The target was a DUF1553 domain-containing protein from Planctomycetota.

Target sequence: MNSPVMASAINGNRPFTAIGKILHEQPDDREAASMLYLRTLARHPTDRELNLCLDHVKEVGNRNDAFEDIFWSLLNSTEFIHRK

Starting nanobody, numbered sequentially along the chain: EVQLVESGGGLVQPGGSLRLSCAASGRTFYTLNTGWFRQAPGQEREFVALINKFITSPDYSDSAKGRFTISRDNAKNTVYLQMNSLKPEDTGVYFCAATVGRSSGYLYWGQGTQVTVSS

Predicted starting complex, target first:
């Protein structure tokens, strides 16, 4: 499976990516989500945002896949605004 | 695979309203970021509004704030842009764009829907 250059930086299954390190060091899903918000938006998630993340983890059923979605989404929200 | 289809564009008088829809079709995917962009003739495409699955407040351009509202219906996998108090400056082709889960970060674009606000 080929990945875009951008996806290799955020793949949670690779031990050398930023998300891979966060997921490895933070087995608690709430703490992992909080670290993702801090690394992307420079703020903590609200309780509602945490619940949205936890619901997504449950819905996807694979922790690494779910947090990849979350991280990619948060990172791209800033990039999205600057797209032309 | 994944297709985004815009609808709801048309001709409207200044001060009028339109509701644009962006529906994702094809395989069932989770849309993560969905945004609206617009392009007037001879201009660069510009950001209008963004809704994110994990951020509770949408983002708007300065020109959209107070007049446009972006919303999503997860059951229909559809994002809406309610445009009120339309001005001739709002004329252009409106595109939706989205990232989806499990797509390795690929950005999908619709073909666009024309909005014309005639004086």

All structures and substitution effects described here came from computational prediction, and none was measured.

## Candidate 1: N33R

With N33R in CDR1, the binder was predicted to bind about as well as the starting design. Asparagine had hydrogen-bonded to the backbone of target S73 and touched F80. Arginine lay against target A9, W72 and N76 in a shifted pose, where binder F37 and L50 also left F80. New contacts apparently offset the lost ones, and the starting design remained the incumbent.

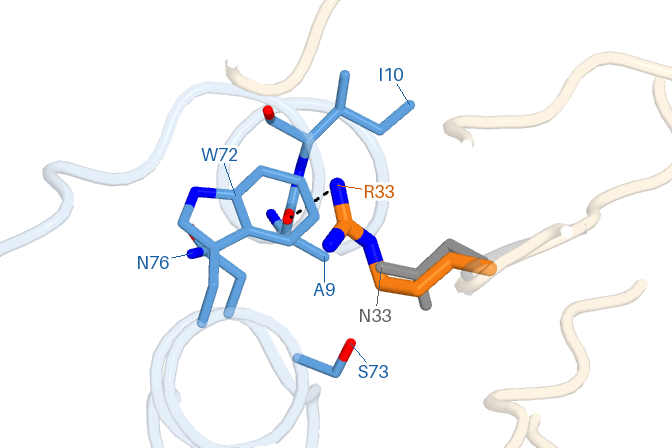
N33R near target W72, S73 and N76, with the old binder laid onto the new pose (old side chain gray, new orange, target residues blue). The close-ups each come from a single predicted structure, whose polar contacts are dashed; a bond that most other predictions lack is treated as absent in the text.

## Candidate 2: T56W

The T56W variant's predicted binding paralleled the incumbent's. Like threonine, tryptophan at this CDR2 position rested against target R48 and E49 and kept a backbone hydrogen bond to E49. The large ring found no new partner and was not retained.

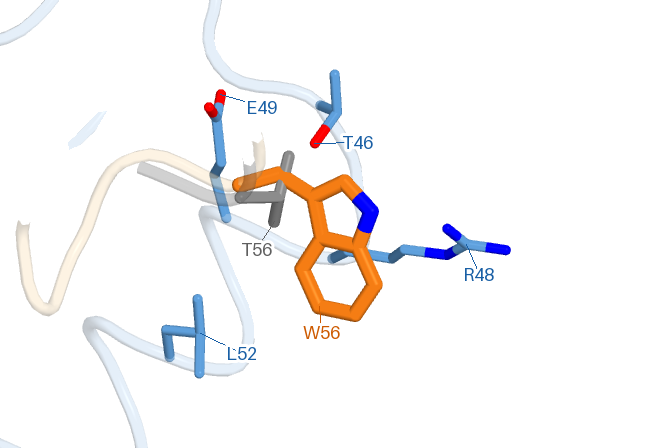
T56W beside target R48, E49 and L52.

## Candidate 3: T56S

Bearing T56S, the binder had essentially unchanged predicted strength. Serine gave up target R48 but preserved the contact and backbone bond with E49. Since small and large residues fared alike, the main chain probably mattered more here than the side chain. Threonine stayed.

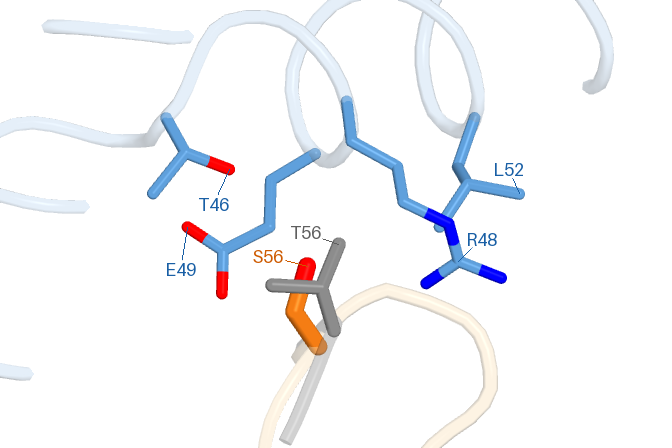
T56S beside target R48, E49 and L52.

## Candidate 4: F54P

With F54P in CDR2, the binder was expected to bind far worse. Phenylalanine had nestled among target L52, C53, H56, I70 and S73 while its backbone hydrogen-bonded to Y37. The proline variant could not be placed reliably. Proline lacks both the ring and an amide hydrogen, and it constrains the loop, any of which might have contributed.

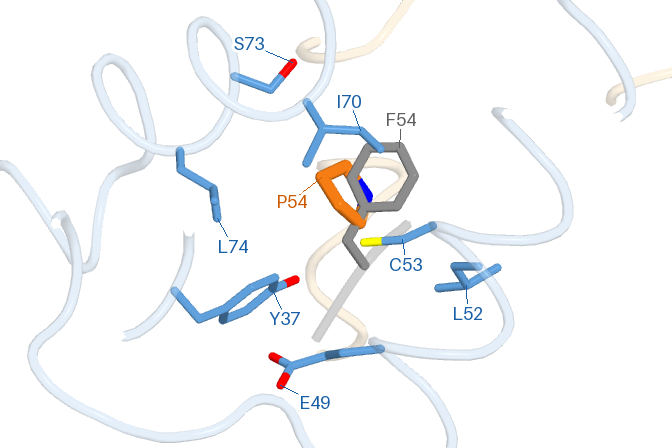
F54P with target Y37, L52, C53, I70 and S73.

## Candidate 5: N33L

The N33L variant outperformed the incumbent in predicted binding. Leucine surrendered the hydrogen bond to the backbone of target S73 and settled against S73, N76 and F80. Nearby, binder N52 traded a hydrogen bond with target S73 for one with S77. A nonpolar side chain plausibly suited the aromatic surface of F80 better than an amide did. N33L was carried forward.

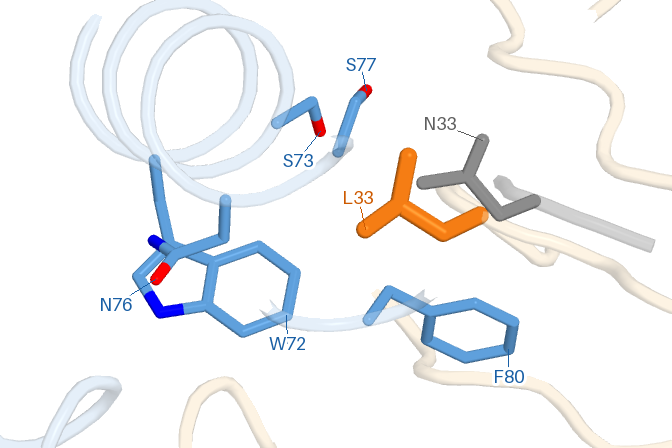
N33L with target S73, N76 and F80.

## Candidate 6: F54Y and R102P

Bearing F54Y and R102P, the binder was predicted to bind much less strongly. Tyrosine kept phenylalanine's contacts and added a hydrogen bond to target H56, while binder K53 lost its own bond to H56. In CDR3, proline leaned on target D69 and W72, where arginine had only grazed D69. These contacts did not explain so large a drop, and neither substitution was tested alone.

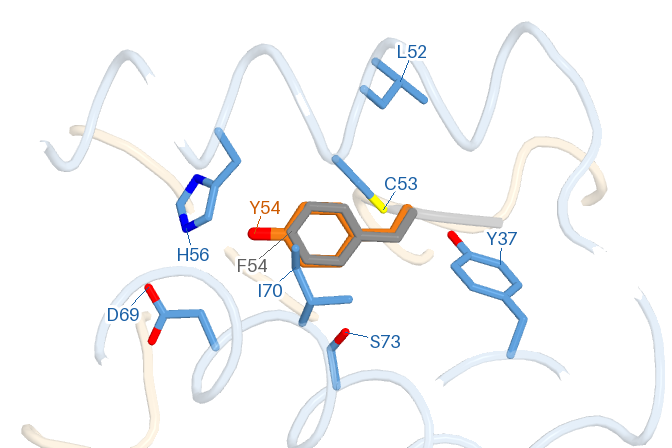
F54Y with target Y37, C53, H56 and I70.

## Candidate 7: G105N

With G105N in CDR3, the binder was expected to bind equally well. Glycine had merely brushed target M6, A7 and I10, and asparagine was just as tentative at P4. The position seemed peripheral, and glycine stayed.

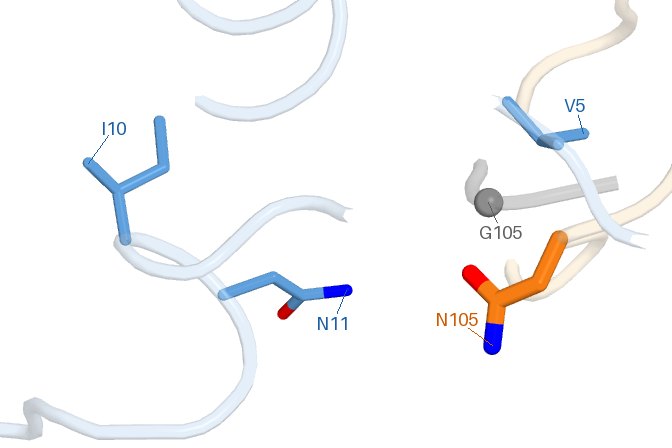
G105N near target V5, I10 and N11.

## Candidate 8: T34F

The T34F variant matched the incumbent in predicted binding. Threonine in CDR1 had only skimmed target F80, and phenylalanine made no consistent contact at all. Binder R102 gained salt bridges to target E68 and D69, but with no net benefit, so the substitution was dropped.

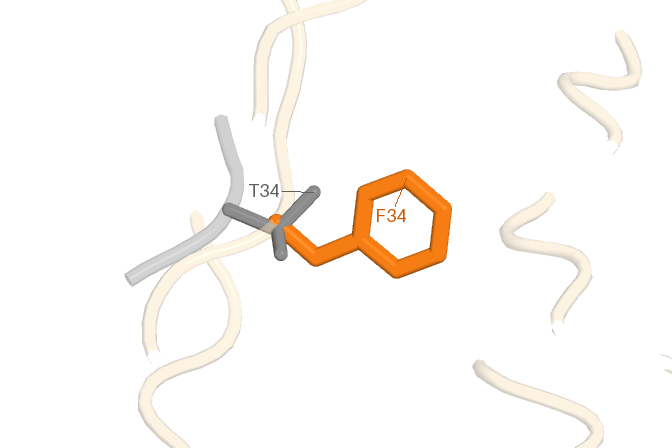
T34F, with no target residue close enough to be drawn.

## Candidate 9: F54T and G105R

Bearing F54T and G105R, the binder had far weaker predicted binding. No dependable pose emerged. Small, polar threonine would be a poor stand-in for the ring beside target C53 and I70. That made it the likelier cause, since G105 had made little contact, but the arginine could not be cleared.

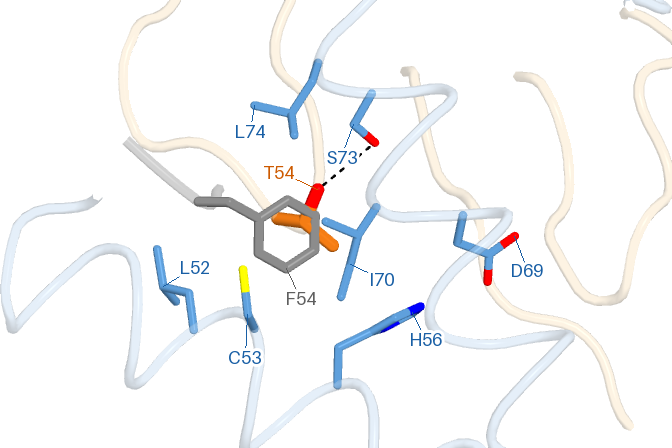
F54T with target C53, H56, I70 and S73.

## Candidate 10: F54L

With F54L alone, the binder was predicted to bind about equally well. Leucine stayed against target H56, I70 and S73 and reached D69, but lost C53 and the backbone bond to Y37. The pose shifted, taking binder L33 and F37 away from target F80 and toward the target's N-terminus. Another sizeable nonpolar residue could apparently serve here, though in a different arrangement. The incumbent kept phenylalanine.

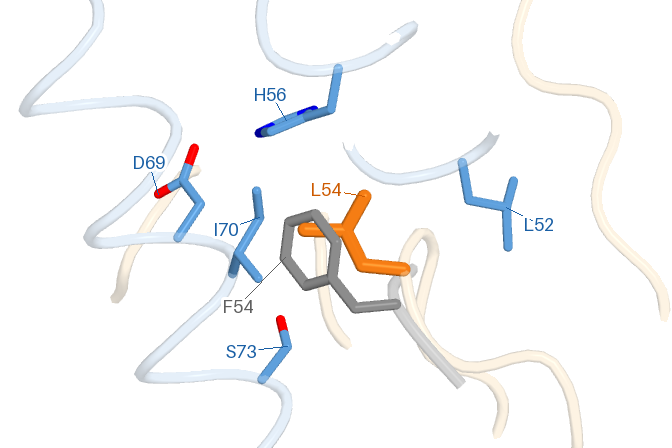
F54L with target H56, D69, I70 and S73, with the old binder laid onto the new pose.

## Candidate 11: D59K

The D59K variant's computed binding was level with the incumbent's. Both side chains at this CDR2 position touched target I81. Reversing the charge presumably mattered little because that partner was uncharged, and aspartate stayed.

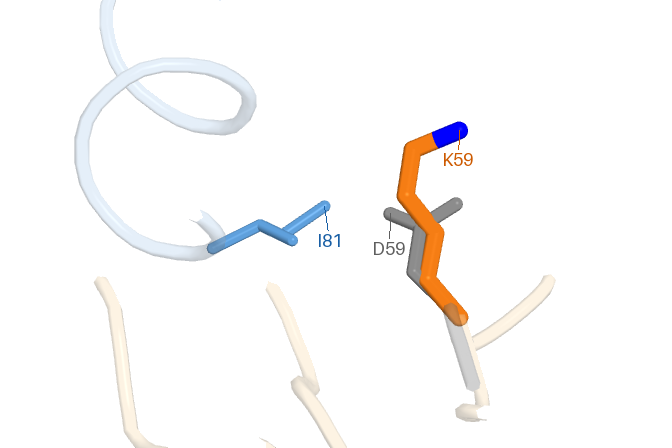
D59K beside target I81.

## Candidate 12: L33M and F54L

Bearing L33M and F54L, the binder showed little change in predicted strength. L54 made the same contacts as it had alone, and the pose again shifted. Methionine met target V5, A9 and W72 in place of S73, N76 and F80, while binder F37 and F47 left target F80 and I81 for M6 and S3. Methionine added no evident advantage to F54L, and neither was kept.

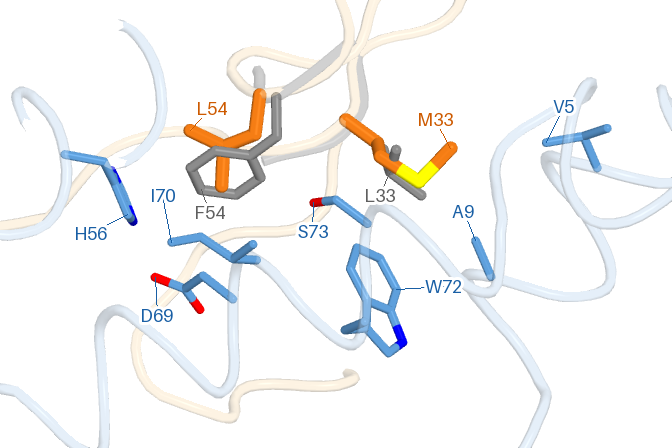
L33M and F54L with target V5, A9, H56, I70 and W72, with the old binder laid onto the new pose.

## Candidate 13: L50D

With L50D in CDR2, the binder was expected to bind worse. Leucine had covered target S77, F80 and I81, whereas aspartate scarcely reached T78. The pose moved, separating binder L33 from target F80 and binder Y30 from target H56 and V60. A new salt bridge from binder R102 to target E68 did not make up the loss. The largely nonpolar patch probably disfavored a carboxylate, which is costly to strip of water.

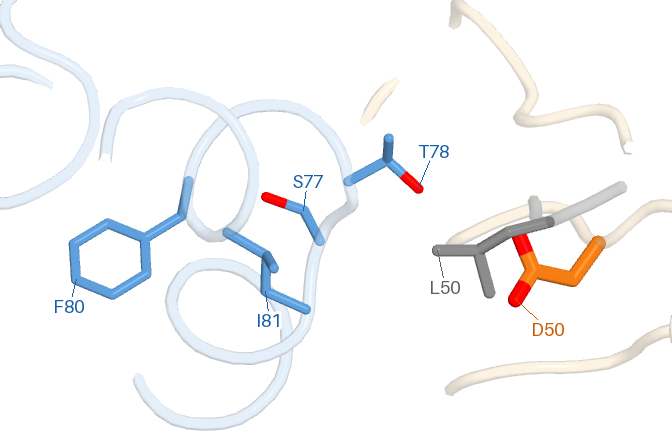
L50D with target S77, T78, F80 and I81.

## Candidate 14: L33K and F54H

The variant with L33K and F54H fell far below the incumbent in predicted binding. The model found no convincing placement for it. Both substitutions put polar groups where nonpolar side chains had met the target, near F80 and I70 respectively. Their effects could not be separated, and arginine's earlier tolerance at binder position 33 cautioned against simply blaming the lysine's charge.

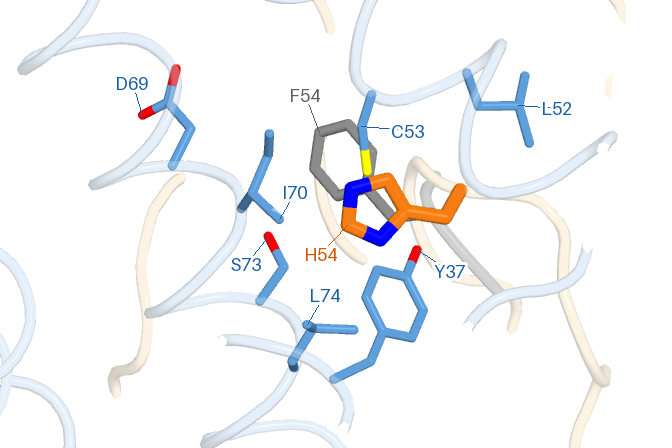
F54H with target Y37, C53, I70 and S73, with the variant laid onto the earlier design's pose.

## Candidate 15: Y30S

Bearing Y30S in CDR1, the binder was predicted to bind with about the same strength. Tyrosine had lain across target H56 and V60, and serine instead hydrogen-bonded to target E59. The exchange of surface contact for a polar bond appeared even, and the incumbent stood.

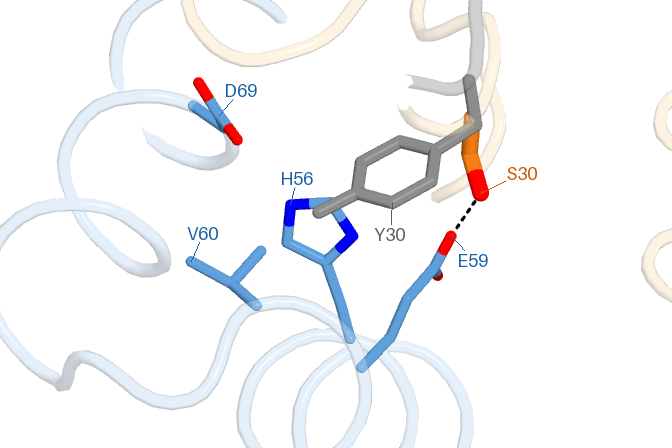
Y30S with target H56, E59 and V60.

## Candidate 16: Y30H

With Y30H, the binder was expected to bind equally well. Histidine preserved the contacts with target H56 and V60 and also touched E59. Taken with serine, this suggested a permissive position with no particular need for tyrosine. Histidine was not adopted.

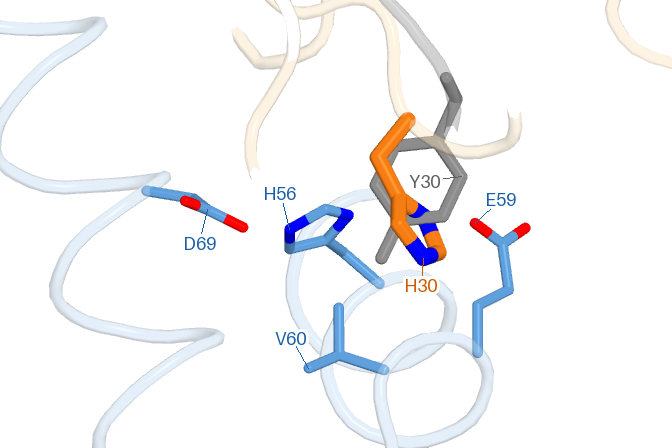
Y30H with target H56, E59 and V60.

## Candidate 17: F54R

The F54R variant's predicted binding was far poorer than the incumbent's. Its pose was too uncertain for contacts to be assigned. As a lone substitution, it suggested that bulk was not enough: a charged side chain probably could not be accommodated where phenylalanine had met target C53 and I70.

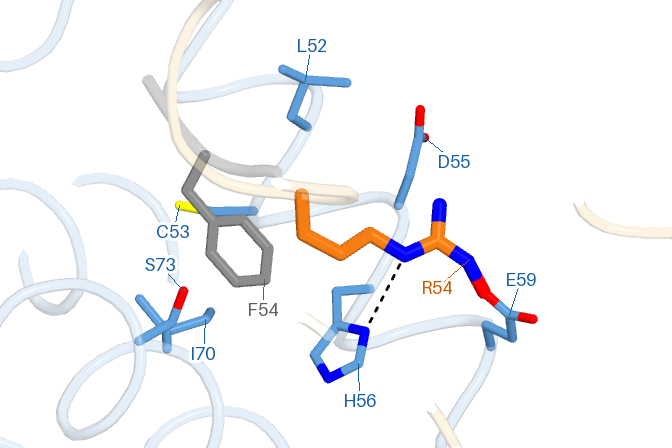
F54R with target L52, C53, H56 and I70.

## Candidate 18: Y30S and R102G

Bearing Y30S and R102G, the binder was predicted to bind more strongly. Serine again exchanged target H56 and V60 for a hydrogen bond to E59. Glycine formed a backbone hydrogen bond to target D69, which the incumbent's arginine had only grazed. Its flexibility may have eased the approach of CDR3. Because Y30S alone had been neutral, the gain likely came from R102G or from the pairing, though R102G was never tested alone. Both were carried forward.

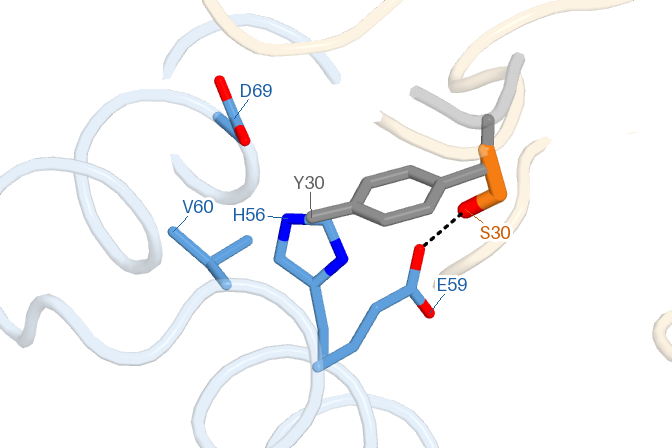
Y30S with target H56, E59, V60 and D69.

## The resulting design

The best design carried Y30S, N33L and R102G. It had a confidently modelled interface and better predicted binding than the starting nanobody.

Final sequence: EVQLVESGGGLVQPGGSLRLSCAASGRTFSTLLTGWFRQAPGQEREFVALINKFITSPDYSDSAKGRFTISRDNAKNTVYLQMNSLKPEDTGVYFCAATVGGSSGYLYWGQGTQVTVSS

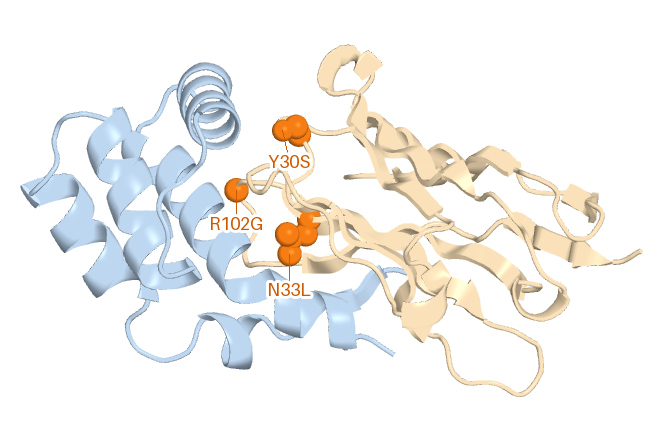
The final complex, with the target pale blue, the binder pale orange and side chains that differ from the start as orange spheres.

## What the predictions favor

The predictions favored a sizeable nonpolar residue at binder position 54, among target L52, C53, H56 and I70. Phenylalanine held the original pose, and leucine was comparable in a shifted one. Proline and arginine were strongly disfavored. Tyrosine, threonine and histidine appeared only in pairs that fared far worse, so they remain suspect.

The other key surface lay around target F80 and I81. It favored leucine at binder positions 33 and 50, supported in the model by framework F37 and F47 and by L107 in CDR3. Aspartate at position 50 was a substitution to avoid.

Among polar contacts, the final model retained bonds from binder N52 to target S73 and S77, and salt bridges from binder K53 to target E59 and binder E44 to target K84, though these binder positions were never varied. Near target D69, the predictions favored glycine at binder position 102, at least alongside S30. Binder positions 30, 34, 56, 59 and 105 tolerated the single substitutions tried, but extra bulk or reversed charge there brought no predicted gain.